Designing an antibody Fv against the RCK domain of RB4869

The target is the RCK C-terminal domain of RB4869, an uncharacterized transporter from Rhodopirellula baltica.

Target sequence (residues cited without a chain label): GQSSAEIAESNSIGRRVVRIANPVVSGKRPSDIVAFADSPCQMSRVQREGRWRPTPPDYQFEIGDDVMLVGGASEIRRVSETLGE

Starting VH and VL, each numbered sequentially: VH: QVQLQQSGTELKKPGASVKISCKATGYTFKDDIMEWIKQRPGHGLEWIGEILLGRGLTNYNENFKGKATFTANTSSNTVYMQLSSLTSEDSAVYYCARGPFFTELGYWGQGTLVTVSA VL: DIVMTQSQKFMSTSVGDRVSVTCKASQNINGFLAWYQEKPGQSPKTLIYSASTRYSGVPDRFTGSASGTDFTLTITNVQSEDLAEYFCQQYLGDSSTFGGGTKLEIK

A model of the two together, with the target as the first chain:
């Protein structure tokens, strides 16, 4: 079973910057990607060409973008693997 | 337009607890982060922690673990912070705040003054 | 925890001047830094996020910049209404922290 510290960490908000590298997602919206659609992980920001911006509603993945993922640790890990971390 | 309305001034005695509310209007309150900040004269701003709304996930500044507890009622677009075992060091203005982008504090409540005195 | 240091607690300037408020992070924060303005009697207001992006409605005379872990808020053509305390905040990790603040006086 989990200790009190482990339970607290599993309830924590995680944040991770991920570089988009998987060509399978290129040109698609987050809603088009099954791993993203099934995950409560949110994408709060995107960086392209050195500038961080809020993720626009119509964002389409582009190889080389960085994105900030926000959510639980397991969701972040799963989505990161899909995006090509 | 997003607005955060906080509950009013609290006068408390040492050892008591207080629960501050923060009601959001102007958008649907789901899957966003609400943050809490403490301000005392001469101490600047202290980040207390955050809650990811709808999920119940929280992060607390280590200095406030055991002191502050966040809860939320998503149907009423309201978050709460409870401060326990109050001491004079808890006398401060407390802000709730959120950004349209999760982690920058773009919208601040008006602040809630808590005074703890014997 | 990531410590944010604003080494100057007070600064004094004149209308029309250029002034720079500095903030240093104790480790790399990937540009996840915001600047806030707190005028007397008012709640803080966001000026800059992501180190250099102006928040909606913020005048062009406020500019954020970064070099490594050193962050700067530059105010050009200072106006009397810029009398305020300025705070930086890092928001990279699981825990966010603020700098100690810099009070700007206008002569």
């Amino acid at each position: 079973g989990q200790s009190s510290a482990e339970i607290a960490e599993s309830n924590s908000i995680g944040r991770r910057v991920v570089r988009i590298a998987n060509p399978v997602v290129s040109g698609k919206r987050p809603s088009d990607i099954v791993a993203f659609a099934d995950s409560p992980c949110q994408m709060s920001r995107v960086q392209r060409e050195g500038r961080w911006r809020p993720t626009p509603p119509d964002y389409q993945f582009e190889i080389g973008d960085d994105v900030m993922l926000v959510g639980g640790a397991s969701e972040i890990r799963r989505v990161s693997e899909t995006l090509g971390e | 337009q997003v607005q955060l309305q906080q509950s009013g001034t609290e006068l408390k005695k040492p050892g008591a607890s207080v629960k501050i509310s923060c009601k959001a209007t102007g958008y649907t309150f789901k899957d966003d982060i609400m943050e809490w900040i403490k301000q005392r004269p001469g101490h600047g701003l202290e980040w207390i922690g955050e809650i990811l709304l709808g999920r119940g996930l929280t992060n607390y500044n280590e200095n406030f673990k055991g002191k502050a507890t966040f809860t939320a009622n998503t149907s009423s677009n309201t978050v709460y912070m409870q401060l326990s075992s109050l001491t004079s060091e808890d006398s401060a203005v407390y802000y709730c705040a959120r950004g349209p982008f999760f982690t920058e504090l773009g919208y601040w409540g008006q602040g809630t003054l808590v005074t703890v005195s014997a | 925890d990531i410590v944010m240091t604003q080494s100057q607690k007070f600064m004094s300037t004149s209308v029309g001047d250029r002034v720079s408020v500095t903030c240093k992070a104790s480790q790399n924060i990937n540009g996840f830094l915001a600047w806030y303005q707190e005028k007397p009697g008012q709640s803080p207001k966001t000026l800059i996020y992501s180190a250099s992006t102006r928040y909606s409605g913020v005048p062009d005379r406020f500019t954020g910049s970064a070099s490594g872990t050193d962050f700067t808020l530059t105010i050009t053509n200072v106006q009397s209404e810029d009398l305020a305390e300025y705070f930086c905040q890092q928001y990279l990790g699981d825990s966010s922290t603020f700098g100690g603040g810099t009070k700007l006086e206008i002569k």

Every structure here, and every gain, loss or neutral effect, is a computational estimate rather than a measurement.

Mutant 1. The VH I33Y/E104K mutations compromise predicted affinity for the target. In the parent, VH I33 grazes target R15 and V70, and VH E104 forms a salt bridge with R45. Lysine may repel that arginine, but the mutant has no reliable pose to separate this from the tyrosine's effect.

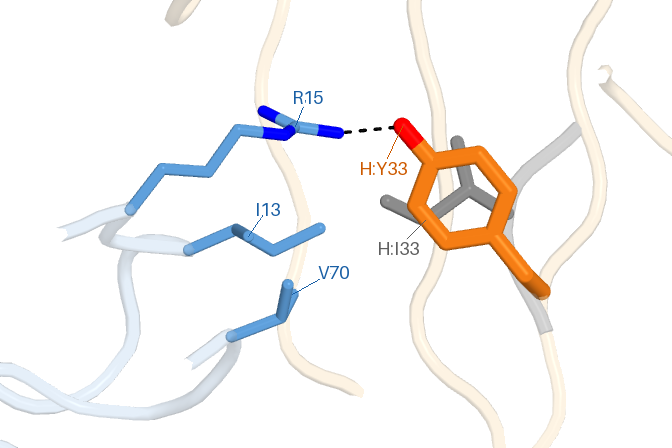
VH I33Y, with the old side chain gray, the new one orange, and target I13, R15 and V70 blue. In every panel, a dashed line is a polar contact in that particular model; the discussion ignores those that don't recur across predictions.

Mutant 2. The binder is modified through VH T103S and VL Y91R, and its predicted affinity holds about steady. Both original residues only brush R15 and R45, and neither replacement makes a lasting contact, so little seems at stake. The parent is kept.

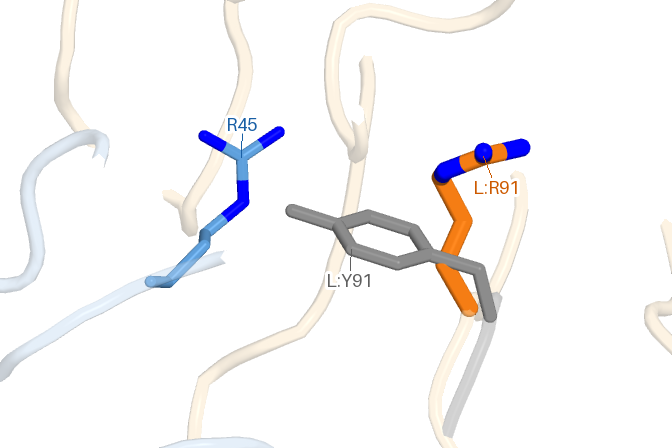
VL Y91R beside target R45.

Mutant 3. VH N59Y with VL T53F is predicted to make the antibody bind worse. VH N59 rests against I13 and hydrogen-bonds to its backbone, while VL T53 scarcely reaches W52. Tyrosine may not reproduce the compact amide's bond, though the mutant's placement is uncertain.

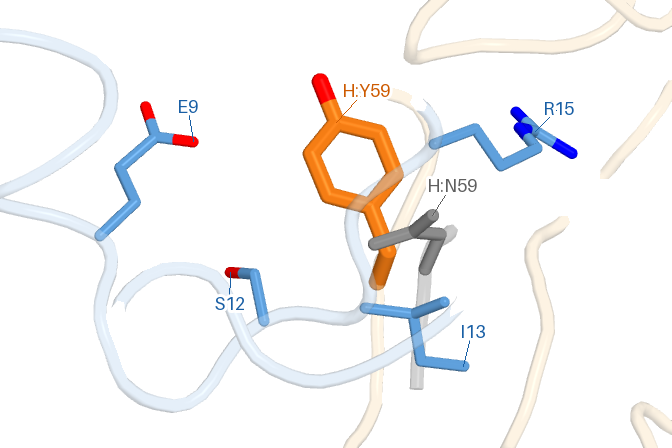
VH N59Y with target E9, S12, I13 and R15.

Mutant 4. Following VH I33Y/N59S, the modelled complex is far less stable. No dependable pose emerges. Serine may be too short to reach the I13 backbone, and tyrosine may crowd R15 and V70, which the isoleucine only skims.

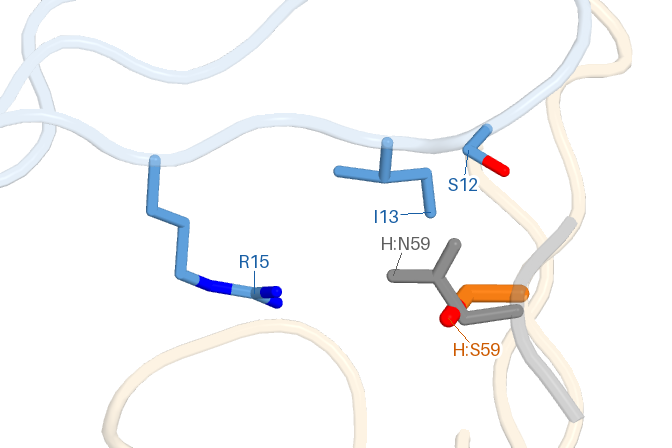
VH N59S, overlaid on the parent's pose, with target S12, I13 and R15.

Mutant 5. The binder with VH R55Y/F101Q and VL G31Q is expected to bind more avidly than the parent. VH Y55 gives up arginine's E75 salt bridge and bond to the P40 backbone, instead lying against S39 and P40 and bonding to the S39 backbone. VH Q101 keeps the backbone bond to R45, trades packing against P54 for S44 and V70, and adds hydrogen bonds to R15 and S44 that a phenyl ring cannot make. VL Q31 newly brushes W52, and VL Y49 meets R45. The three mutations share the credit and define the new parent.

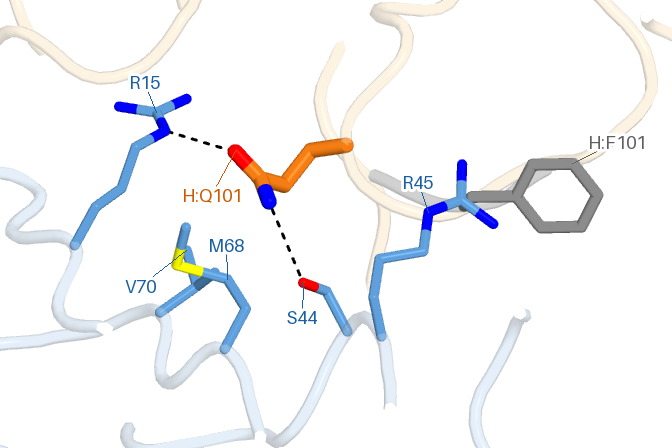
VH F101Q, with the earlier binder overlaid on the mutant's pose, among target R15, S44, R45 and V70.

Mutant 6. The VH E104A and VL S50D mutations boost predicted affinity. In this parent, VH E104 leans on P54 and no longer pairs with R45; alanine keeps a faint P54 contact. VL position 50 switches from touching W52 to forming a salt bridge with R45, while VL Y49 loses its R45 contact. Giving that arginine an acidic partner plausibly helps, though neither mutation is tested alone. Both carry forward.

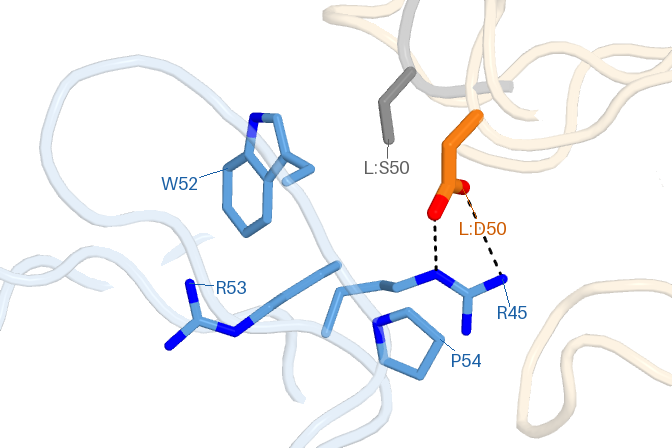
VL S50D with target R45, W52, R53 and P54.

Mutant 7. The binder is altered through VH E50F/T58L, and its computed affinity falls sharply. VH E50 sits against I13 and forms a salt bridge with R15, while VH T58 lightly touches N11, S12 and I13. The mutant cannot be placed reliably, but phenylalanine has no charge to offer R15.

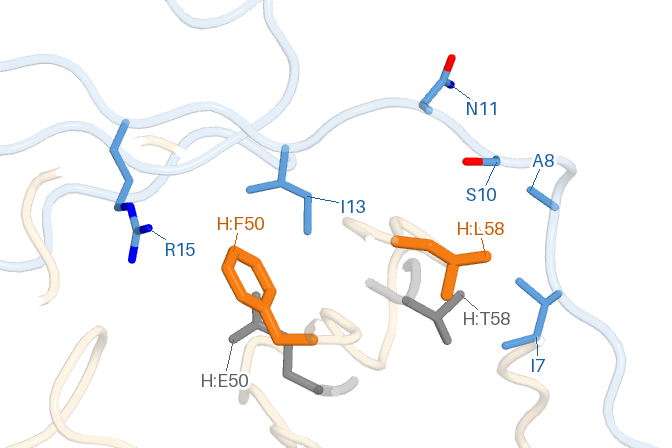
VH E50F/T58L with target S10, N11, I13 and R15.

Mutant 8. VH E50L/T58I is predicted to make the antibody bind far worse. VH L50 still touches I13 but loses the R15 salt bridge. VH I58 gains a backbone bond with N11, VH L57 meets I13 and VH T103 meets R45, yet VH P100 and Q101 lose their backbone bonds to R45, and VH Q101 a bond to S44. Both replacements of VH E50 suggest its charge matters, although each also changes VH T58.

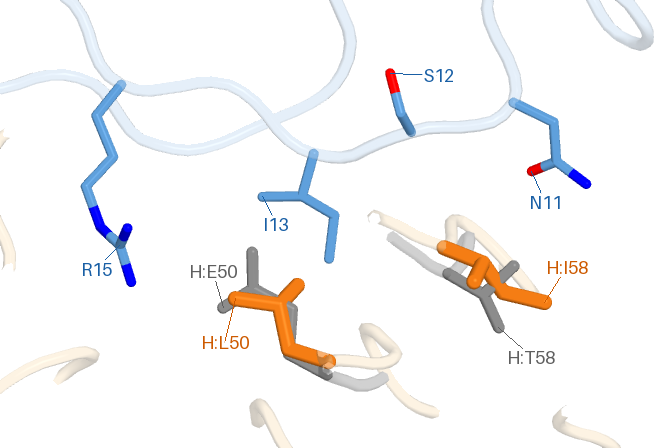
VH E50L/T58I with target N11, S12, I13 and R15.

Mutant 9. Following VH F102W and VL F32W/L92A, the modelled complex is less stable. VH F102 covers Q42, S44 and V70, whereas tryptophan keeps only V70. VL W32 retains R45, W52 and M68, but the short VL A92 lets go of M68. VH Q101 also loses V70 and a bond to S44, and VL Q31 its bond to the W52 backbone.

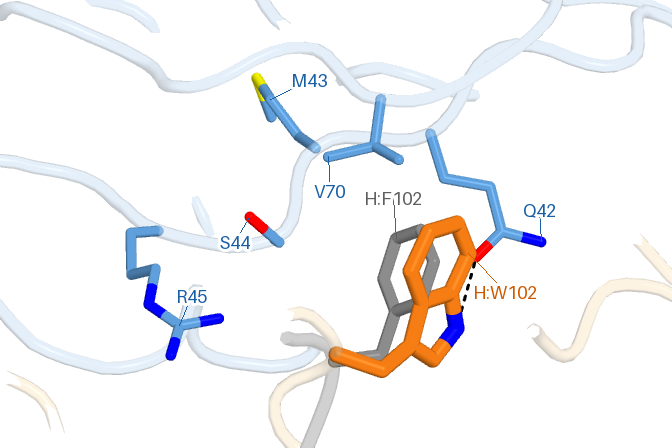
VH F102W with target Q42, S44, R45 and V70.

Mutant 10. The binder with VH Y55R and VL F32L is expected to bind less avidly than the parent. VH R55 keeps P40 but drops S39, and VL L32 keeps W52 and M68 but drops R45, perhaps because a flat ring suits arginine better. As in mutant 9, VH Q101 and VL Q31 lose contacts. New ones from VL N30 to Q47 and W52, and VL D50 to W52, apparently cannot compensate.

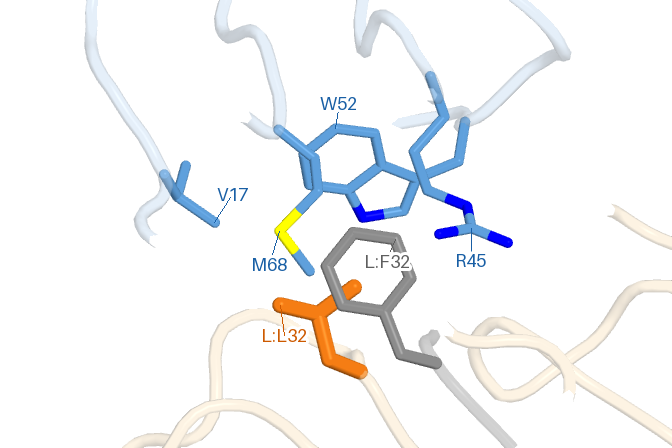
VL F32L with target V17, R45, W52 and M68.

Mutant 11. The VH P100N/Q101F and VL Q31N mutations compromise predicted affinity. VH F101 lies against Q42, S44 and V70 but lacks glutamine's hydrogen bonds to R15 and S44. VH N100 loses proline's backbone bond to R45, and VL N31 loses W52. VH F102 gains a backbone bond to R45 but leaves Q42, and VH Y55 leaves S39.

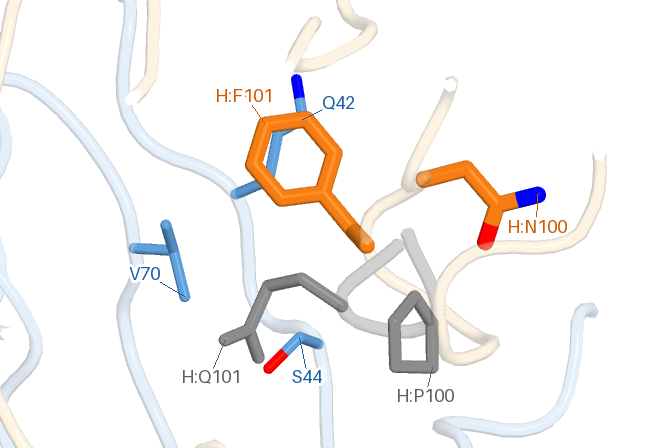
VH P100N/Q101F, with the parent overlaid on the mutant's pose, beside target Q42, S44 and V70.

Mutant 12. The binder is modified through VH Y55F and VL D50Y, and its predicted affinity falls steeply. These remove the hydroxyl available to the S39 backbone and the carboxylate paired with R45. Without a trustworthy pose, either loss remains a possible cause.

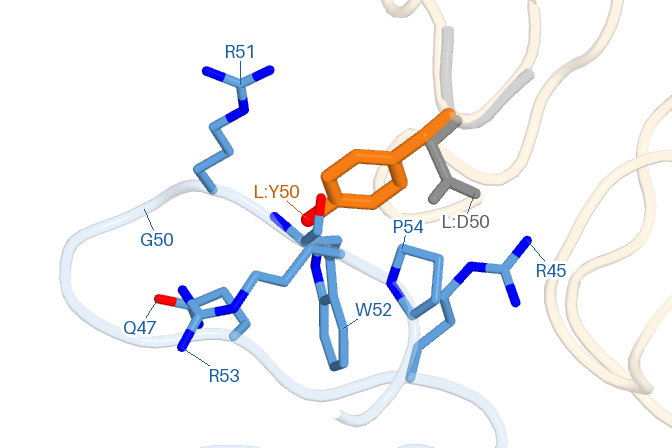
VL D50Y, overlaid on the parent's pose, with target R45, R51, W52 and P54.

Mutant 13. VH L52D/Q101F is predicted to make the antibody bind far worse. VH D52 keeps I13 but loses P40, placing a charge against a hydrophobic side chain. VH F101 merely grazes S44 and R45, where glutamine bonds to both and to R15. Either change could be costly, even though VH L57 gains contact with I13.

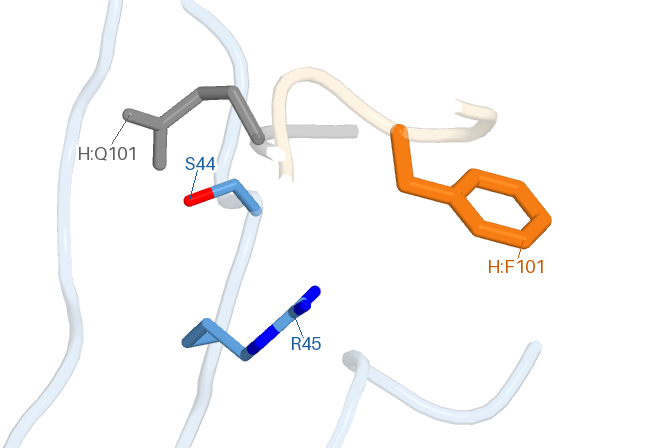
VH Q101F, with the parent overlaid on the mutant's pose, beside target S44 and R45.

Mutant 14. Following VH N59W and VL D50Y, the modelled complex is far less stable. A bulky ring replaces the asparagine against I13, and R45 again loses its acidic partner. Crowding and lost charge are both plausible, but the new contacts cannot be read with confidence.

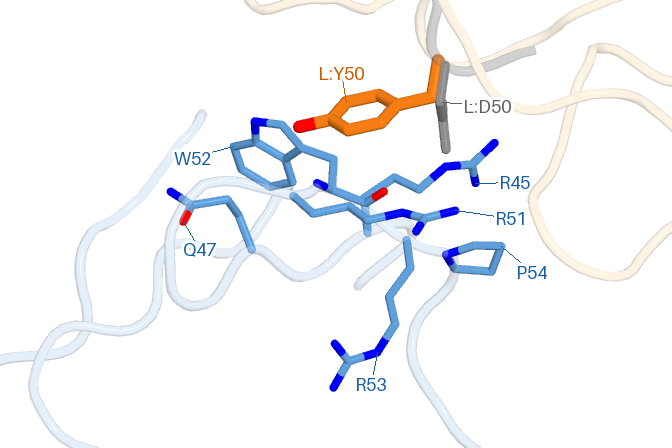
VL D50Y, overlaid on the parent's pose, with target R45, Q47, W52 and R53.

Mutant 15. The binder with VH L57E and VL D94Q is expected to bind far less avidly than the parent. VH L57 rests on N11, and VL D94 only skims G14 and R15. These modest contacts do not explain so large a drop, and the mutant's pose is unresolved.

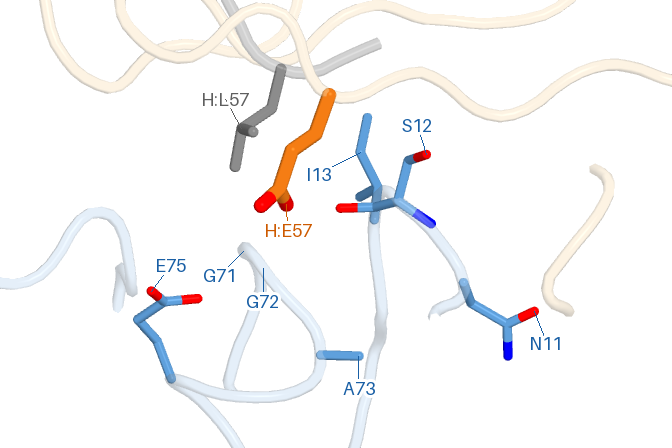
VH L57E with target N11, I13, G72 and E75.

Mutant 16. The VH T58Y and VL D50K mutations severely compromise predicted affinity. Lysine reverses the charge facing R45, and tyrosine adds bulk where threonine brushes N11 through I13. No reliable pose results, but all three mutants replacing VL D50 fare badly, suggesting that its salt bridge matters.

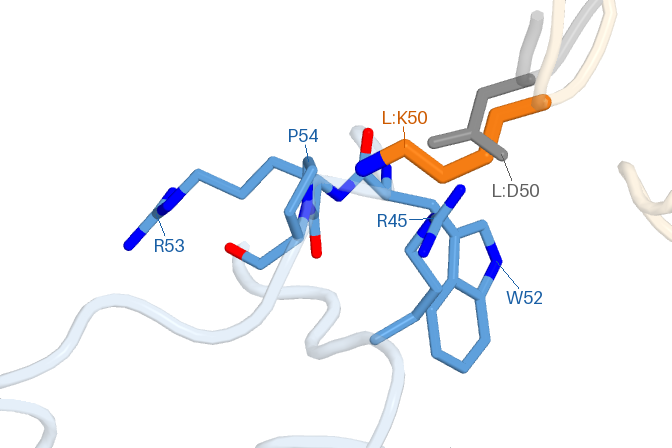
VL D50K, overlaid on the parent's pose, with target R45, W52, R53 and P54.

Mutant 17. The binder is altered through VH L52I and VL L92F, and its computed affinity rises. VL F92 extends leucine's M68 contact to V17, plausibly covering this hydrophobic patch more fully. VH I52 keeps I13 but releases P40. Elsewhere, the VH D31 backbone bonds to Q42 and VH L57 reaches I13, while VH Y55 loses its hydrogen bond to S39. Both mutations enter the parent.

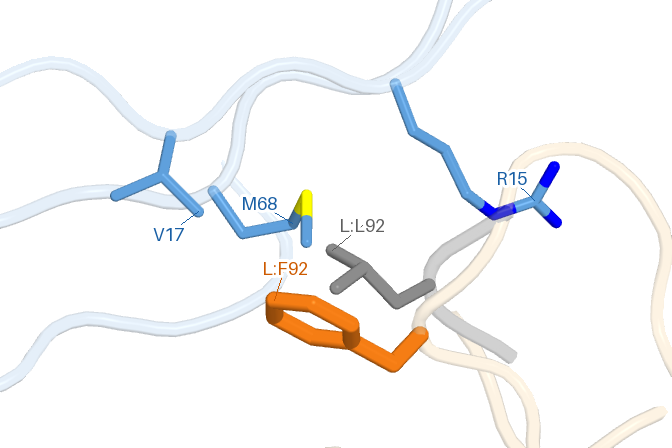
VL L92F with target R15, V17 and M68.

Mutant 18. VH Y55R with VL F92Y is predicted to make the antibody bind worse. Arginine again holds P40 but loses S39. VL Y92 preserves the V17 and M68 contacts, so the visible loss is in VH, although a hydroxyl near that hydrophobic patch could also cost something.

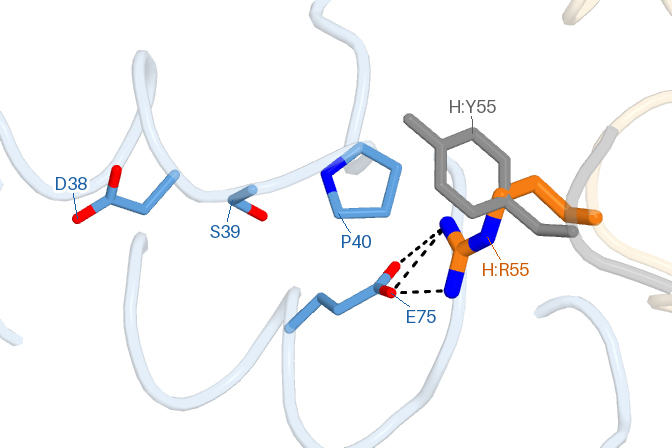
VH Y55R with target D38, S39, P40 and E75.

The best design is mutant 17, carrying VH L52I/R55Y/F101Q/E104A and VL G31Q/S50D/L92F. It is predicted to bind far better than the starting antibody, with a confidently modelled interface.

Final sequences: VH: QVQLQQSGTELKKPGASVKISCKATGYTFKDDIMEWIKQRPGHGLEWIGEIILGYGLTNYNENFKGKATFTANTSSNTVYMQLSSLTSEDSAVYYCARGPQFTALGYWGQGTLVTVSA VL: DIVMTQSQKFMSTSVGDRVSVTCKASQNINQFLAWYQEKPGQSPKTLIYDASTRYSGVPDRFTGSASGTDFTLTITNVQSEDLAEYFCQQYFGDSSTFGGGTKLEIK

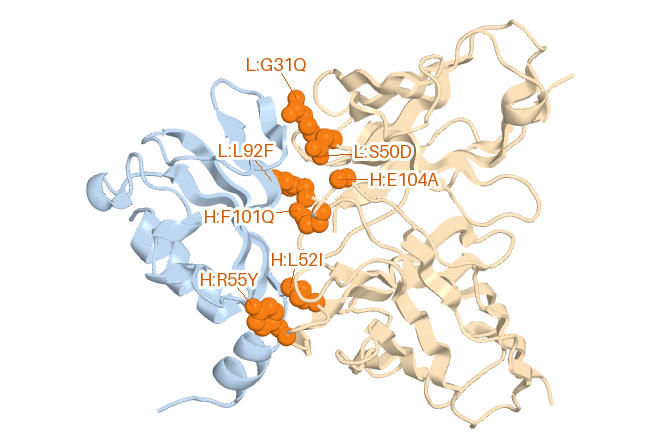
The final complex, with the target pale blue, the binder pale orange and the mutated side chains as orange spheres.

Against this target, the predictions favor an acidic partner for each of two arginines: VH E50 for R15 and VL D50 for R45. They also favor glutamine at VH 101, whose amide can hydrogen-bond to S44 while its backbone and that of VH P100 hold R45. VL Q31 adds a polar link to the W52 backbone.

Around these bonds, they favor well-fitted hydrophobic and aromatic side chains: VH I52 and L57 on I13, VH Y55 on S39 and P40, VH F102 across Q42, S44 and V70, VL F32 against R45, W52 and M68, and VL F92 over V17 and M68.

They disfavor removing either acid, adding one at VH 52 or 57, restoring VH R55 or F101, placing tyrosine at VH 33, replacing VH N59, and resizing VH F102 or VL F32. Because every mutant combines changes, each single-position preference remains an inference.